# Design review: a minibinder against ThiS

The target is thiamine biosynthesis protein ThiS from a Gemmatimonadota bacterium.

Target sequence: MTPNLIPIFVNGRPLRVTSGRSLAQSLGDHDPDLLALLLGGSIATDARGLPVDADAPVTAGAIYRVQRTARTEESTDA

Starting binder sequence: SNSEDYSEEEIRRDVSEMFDFMKEWIKENPKNARELVRKFVEDLKAYFGSEEGQRIIEELEKEFRREVFGQ

In silico complex, binder last:
């Protein structure tokens, strides 16, 4: 039985994500804070720093960075 | 960012953990494993682009291939 999960890395963090999902979908499932950065305008890149399409499917062993240029507050109220 | 400020100790720890994480999947999914490892190593070298990173990645790649491909 072959598992439907594949390994990727985002900002050095290992994730097991569903094959066929995009980076954005995978972050929604596994790291919503990083997804919030993408939705807030942060750029996702590959290991070489080249921009990636966050809606393209991920591949096994892919290494991504999500830039921290757009930040949301950790708290929404004081 | 962490990429340019890594100590050698941090690079070794991170690369070792990434190889260990890949090892489990590769052992269960041997089809195309050698090509996947080649691409993964290239990506690691780009991600940890320092001279120290290059040496550590090459060292750990040799150990990984021994363990995974039964050499």
């Amino acid at each position: 039985m072959t598992p439907n999960l594949i390994p990727i890395f985002v900002n050095g963090r290992p994730l097991r994500v569903t094959s066929g999902r995009s980076l954005a979908q995978s972050l929604g499932d596994h790291d919503p804070d990083l997804l919030a950065l993408l939705l807030g305008g942060s750029i996702a890149t590959d290991a070489r720093g080249l921009p990636v399409d966050a809606d393209a499917p991920v591949t096994a062993g892919a290494i991504y960075r999500v830039q921290r240029t757009a930040r949301t507050e950790e708290s929404t109220d004081a | 960012s962490n990429s340019e400020d890594y100590s050698e100790e941090e690079i070794r720890r991170d690369v070792s953990e990434m190889f260990d994480f890949m090892k489990e999947w590769i052992k269960e999914n041997p089809k195309n494993a050698r090509e996947l490892v080649r691409k993964f190593v290239e990506d690691l070298k780009a991600y940890f682009g320092s001279e120290e990173g290059q040496r550590i990645i090459e060292e750990l790649e040799k150990e990984f291939r021994r363990e995974v491909f039964g050499q």

All structures and outcomes here are computed predictions, and none has been tested by experiment.

## Binder helices 1 and 2 and the adjoining loop

Round 1 introduces Met18Asp+Asp43Glu, which is predicted to lower binding sharply, so the starting design remains the parent. In that design, binder Met18 rests on target Phe9 and Ile63, and binder Asp43 on target Ala47 and Ile63. The variant cannot be placed reliably on the target. A charge against hydrophobic side chains is a plausible cause, but neither mutation is tested alone.

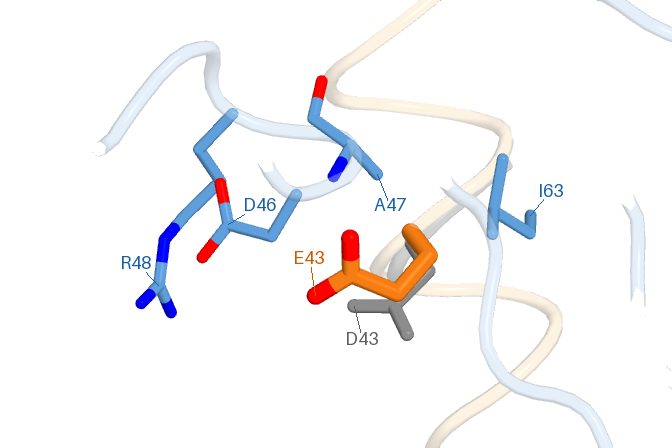
Asp43Glu, overlaid on the parent's pose near target Ala47, Arg48 and Ile63, with the old side chain gray, the new one orange and target residues blue. The close-ups each come from a single predicted structure, whose polar contacts are dashed; the description keeps to bonds found in a majority of the models.

In round 2, Leu44Gly+Tyr47Phe is predicted to underperform the parent. Gly44 all but gives up the leucine's contact with target Ile63. Phe47 keeps the tyrosine's packing and adds target Asn11, but loses a backbone hydrogen bond to target Arg65. Binder Met22 and Phe40 also leave target Gly61, suggesting a wider loosening.

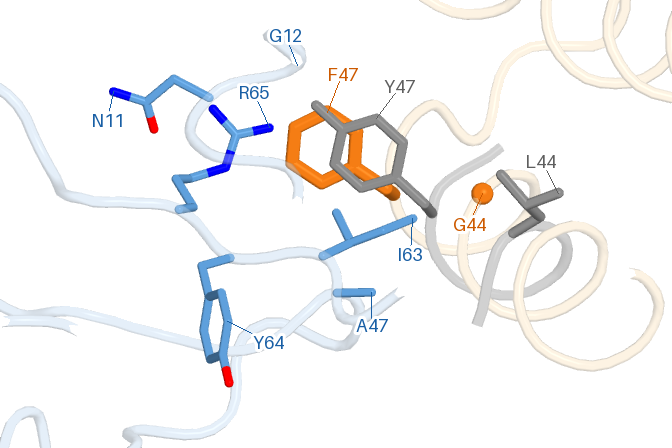
Leu44Gly+Tyr47Phe beside target Asn11, Ala47, Ile63 and Arg65.

What Met18Ala+Phe40Asn does to predicted binding in round 3 is reduce it. Ala18 only grazes the target, Asn40 keeps target Phe9 and Ile63 but not Gly61, and the binder adopts a different pose. Less hydrophobic bulk over this patch may be responsible, though the share of each mutation is unknown.

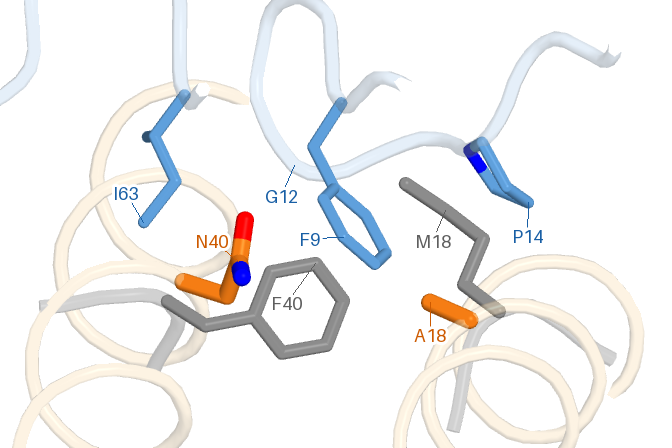
Met18Ala+Phe40Asn near target Phe9, Gly12, Pro14 and Ile63, with the parent overlaid on the new pose.

The round 4 variant, Met22Asn+Tyr47Leu, is modelled as a much weaker binder than the parent. Binder Met22 spans target Pro7, Phe9 and Gly61, whereas the shorter, polar Asn22 reaches only Phe9. Leu47 retains target Ile63 but loses target Ala47 and Arg65. Poorer coverage of the nonpolar surface around Pro7 may contribute.

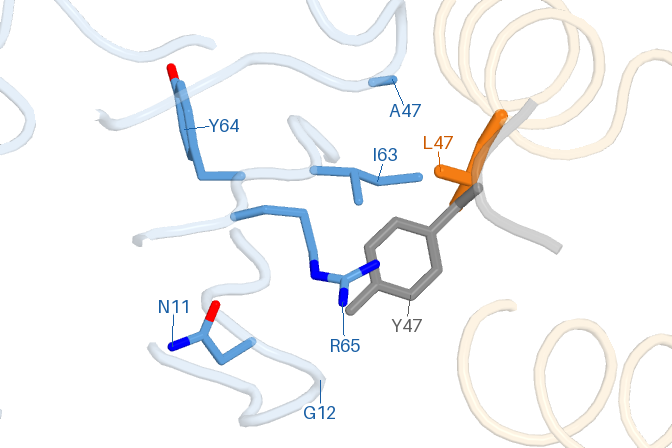
Tyr47Leu beside target Ala47, Ile63 and Arg65.

Introducing Glu28Ile+Tyr47Asn in round 5 is expected to lower binding. Binder position 28 has no lasting target contact before or after. Asn47 hydrogen-bonds to target Arg65 but lacks the ring's packing. Farther away, hydrogen bonds from binder Phe21 to target Arg16 and from binder Trp25 to target Leu5 disappear, so the cost may be spread across the interface.

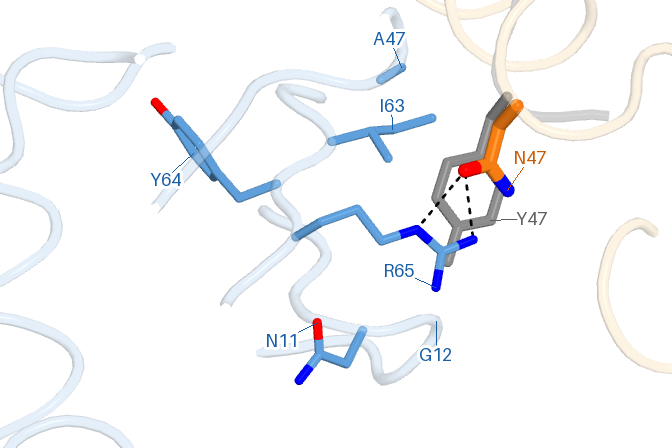
Tyr47Asn with target Ala47, Ile63 and Arg65.

Round 6 tests Ala46Leu, which falls short of the parent in the prediction. Binder Ala46 fits against target Ala47 and Arg48, while leucine touches only Arg48. Binder Tyr47 also loses target Ala47. The larger side chain probably keeps this end of helix 2 from settling against the target loop. No mutation so far is carried forward.

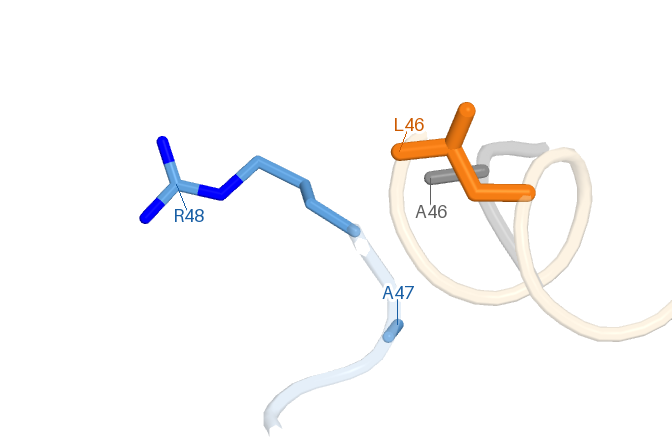
Ala46Leu opposite target Ala47 and Arg48.

## Helix 1 along the target's strands

In round 7, the effect of Trp25Phe on predicted binding is to improve it, and this variant becomes the parent. Phe25 keeps the packing against target Ile6, Pro7 and Ala60 but, lacking the indole NH, drops the hydrogen bond to the target's Leu5 backbone. Binder Glu17 gains target Pro14, while binder Phe21 loses target Leu15 and its hydrogen bond to Arg16. The smaller ring may simply fit better, and those hydrogen bonds appear dispensable.

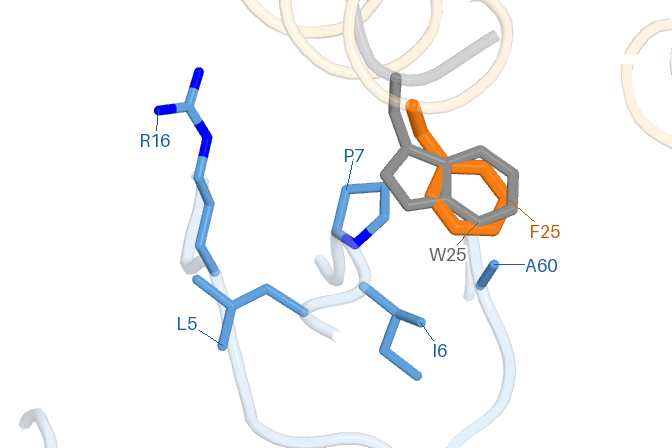
Trp25Phe among target Leu5, Ile6, Pro7, Arg16 and Ala60.

The Glu17Thr variant of round 8 is computed to bind about as well as the parent and is not kept. Either side chain lies against target Pro14, which suggests that this contact needs neither glutamate's charge nor its length.

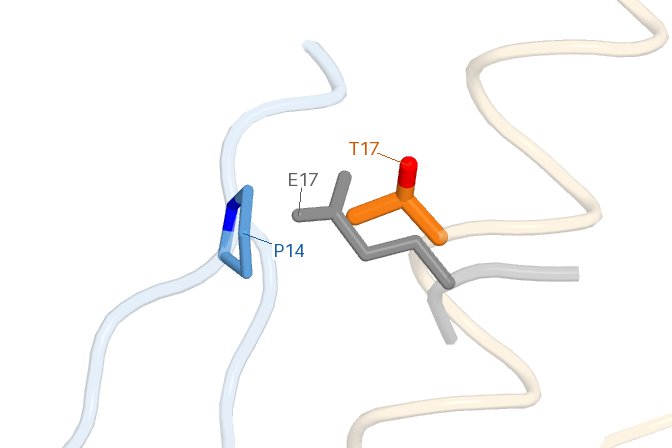
Glu17Thr next to target Pro14.

Round 9 introduces Phe25Leu, which is predicted to lower binding greatly. Leu25 holds target Pro7 but loses Ile6 and Ala60, and binder Met22 and Phe40 come away from target Gly61. Hydrophobicity alone seems insufficient here: both aromatic residues cover a breadth of surface that leucine does not.

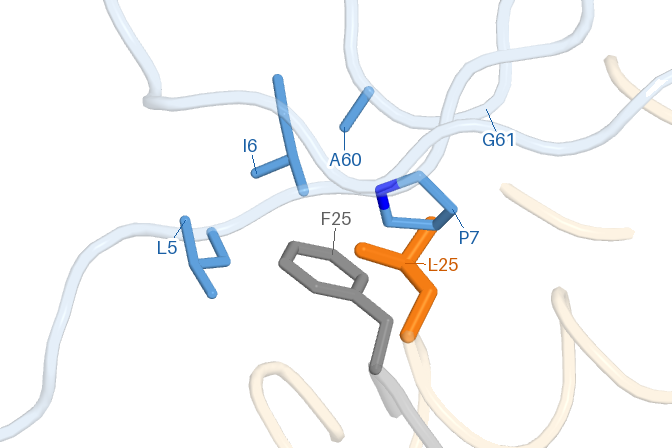
Phe25Leu near target Ile6, Pro7, Ala60 and Gly61.

## The surface around target Phe9, Ala60 and Gly61

In round 10, Phe40Pro underperforms the parent by a wide predicted margin. Binder Phe40 covers target Phe9, Gly61 and Ile63, and with proline no dependable bound arrangement emerges. Proline removes the aromatic ring and lacks the backbone NH that a helix uses, so it may damage both the contact and helix 2.

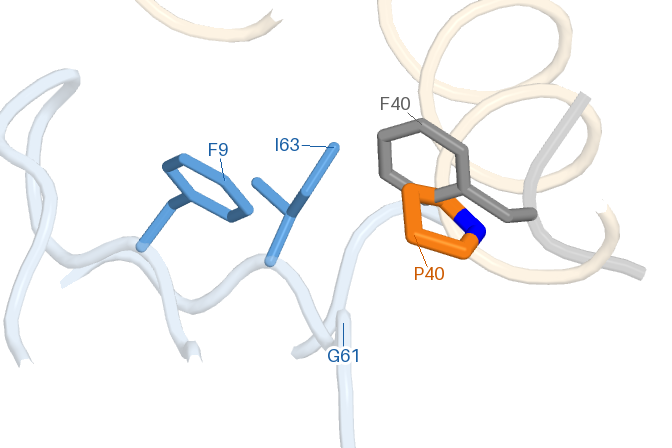
Phe40Pro with target Phe9, Gly61 and Ile63.

What Glu17Gln+Phe40Ile does to modelled binding in round 11 is reduce it severely. Gln17 still meets target Pro14, but Ile40 keeps only target Gly61, and binder Met22 loses target Phe9 and Gly61. Since position 17 tolerates threonine, the missing ring at 40 is the likelier cause, although this round does not isolate it.

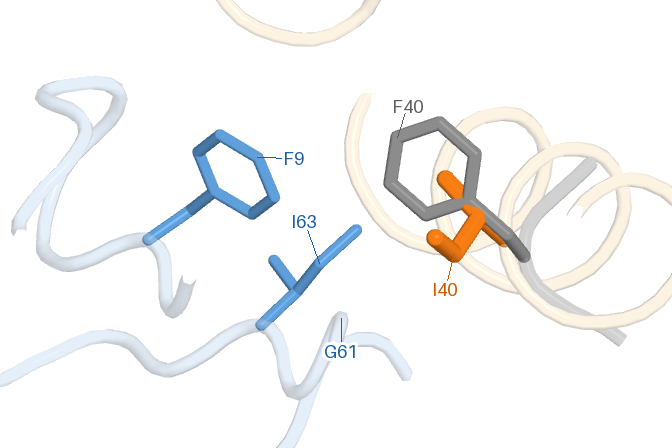
Phe40Ile facing target Phe9, Gly61 and Ile63.

Set against the parent, the Met22Glu variant of round 12 is a far weaker predicted binder. Glutamate only brushes target Pro7, Phe9 and Gly61, where methionine packs, and binder Phe40 loses target Gly61 too. A carboxylate is costly to remove from water, and this nonpolar patch seems to offer nothing in return.

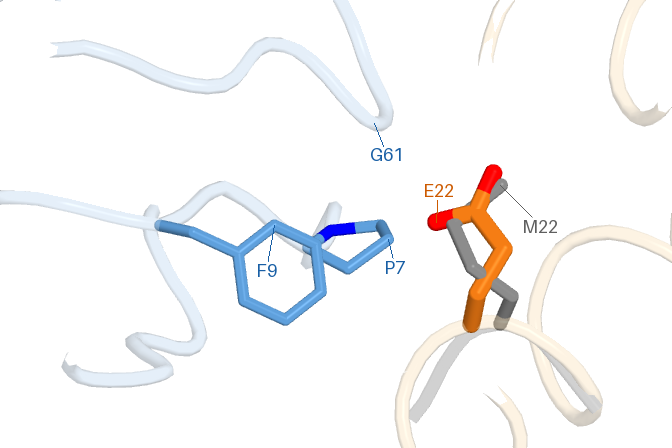
Met22Glu over target Pro7, Phe9 and Gly61.

Introducing Leu36Tyr in round 13 is expected to lower binding. Tyrosine turns a glancing contact with target Ala60 into closer packing, and binder Phe21 regains target Leu15. However, binder Glu17 leaves target Pro14, and binder Tyr47 loses the hydrogen bond it makes in this parent to the target's Gly12 backbone. The added bulk may shift the binder at the expense of distant contacts.

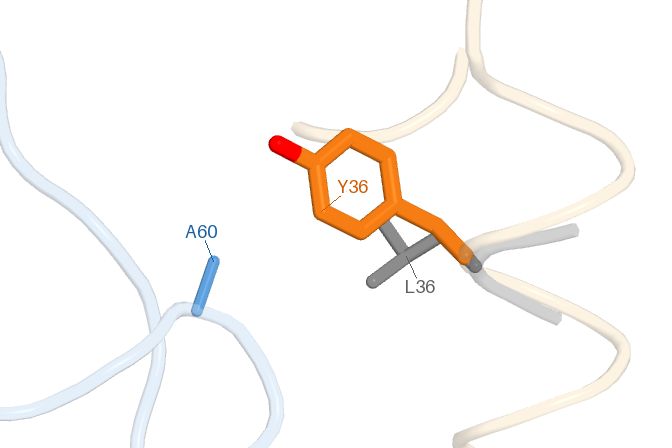
Leu36Tyr beside target Ala60.

## The binder's loop and periphery

In round 14, Ser3Leu+Tyr47Lys is predicted to outperform the parent, and both mutations join Trp25Phe in the new parent. Binder position 3 makes no persistent target contact either way. Lys47 gives up the tyrosine's packing and hydrogen bond and sits near target Arg65, a like charge, so the local contacts do not explain the gain.

Elsewhere, binder Phe25 gains target Leu5 and Arg16 while losing Ala60, and binder Glu28 forms a salt bridge with target Arg16. Binder Glu17 and Met22 release target Pro14 and Gly61, respectively. A reseating of helix 1 may account for the improvement, but neither mutation can be credited alone.

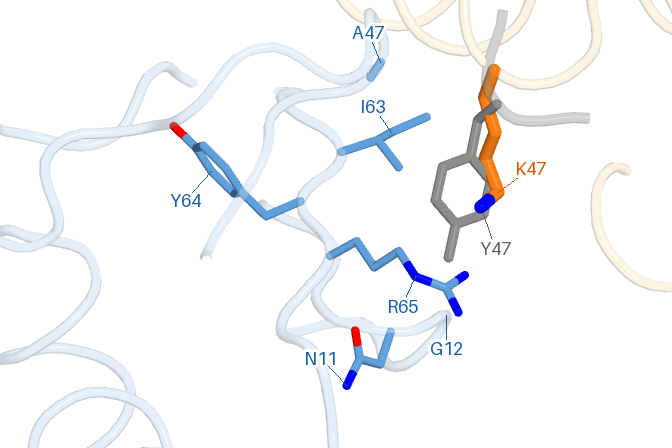
Tyr47Lys near target Gly12, Ala47, Ile63 and Arg65.

The effect of Lys39Tyr in round 15 is to reduce predicted binding. Binder Lys39 skims target Thr59 and Ala60, and tyrosine skims only Ala60. The ring adds no firm packing, but so small a change in contacts leaves the loss unexplained.

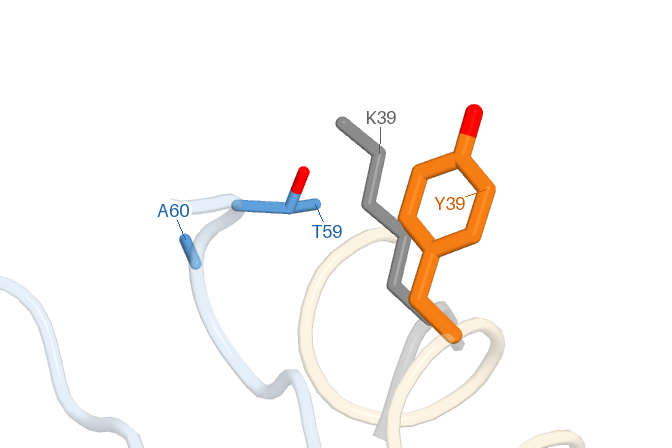
Lys39Tyr alongside target Thr59 and Ala60.

The round 16 variant, Asp5Asn+Glu58Ala, is a roughly equivalent binder in the prediction, and the parent stays. Neither binder position, in helices 1 and 3 respectively, engages the target steadily before or after, which is consistent with these charges mattering little.

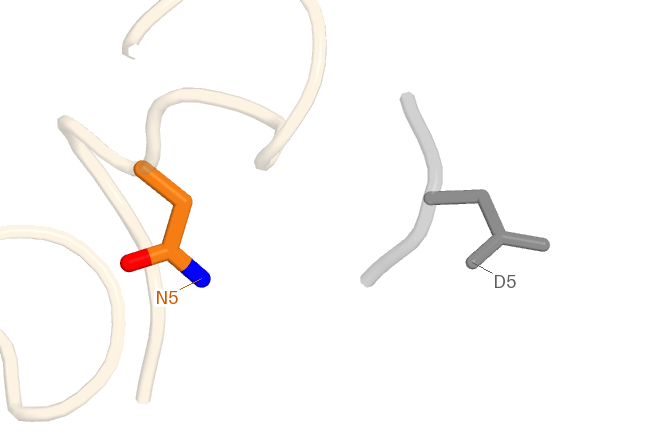
Asp5Asn, with the parent overlaid on the new pose and no target residue near enough to draw.

## The interface as a whole

The best design is the round 14 variant, carrying Ser3Leu+Trp25Phe+Tyr47Lys. It is predicted to bind far better than the starting design, and its interface is modelled with confidence.

Final binder sequence: SNLEDYSEEEIRRDVSEMFDFMKEFIKENPKNARELVRKFVEDLKAKFGSEEGQRIIEELEKEFRREVFGQ

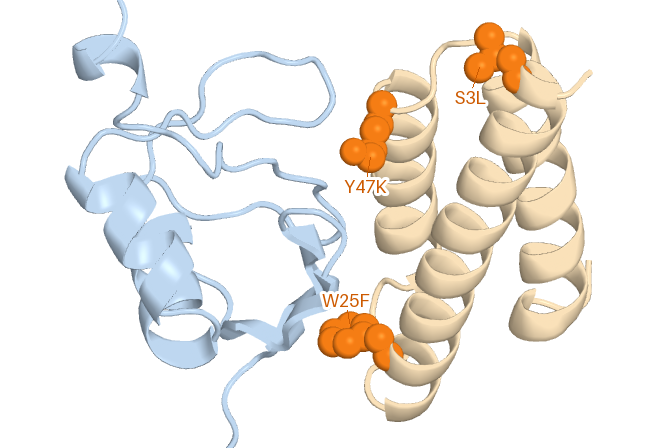
The final complex, with the target pale blue, the binder pale orange and the side chains changed by Ser3Leu+Trp25Phe+Tyr47Lys as orange spheres.

The predictions favor a broad hydrophobic face over target Pro7, Phe9 and Ile63, supplied by binder Met18, Phe21, Met22, Phe25, Phe40 and Leu44. Position 25 does best with phenylalanine, ahead of tryptophan and far ahead of leucine. Position 22 favors a long nonpolar side chain, and position 40 appears to need its aromatic ring. The case for hydrophobic bulk at 18 and 44 rests on paired mutations only.

Around that face, the favored design pairs acidic residues with the target's arginines: binder Glu28 with Arg16, and binder Asp43 with Arg48. Asp43 also hydrogen-bonds to the target's Ile63 backbone. Binder position 46 prefers small alanine to leucine, while 17 accepts threonine. Position 47 need not be aromatic, although lysine is supported only together with Leu3.

The predictions disfavor charged or short polar residues in the hydrophobic face, proline at 40 in helix 2, and extra bulk at binder positions 36, 39 and 46. They tolerate the loss of individual hydrogen bonds at the edge when the central packing holds.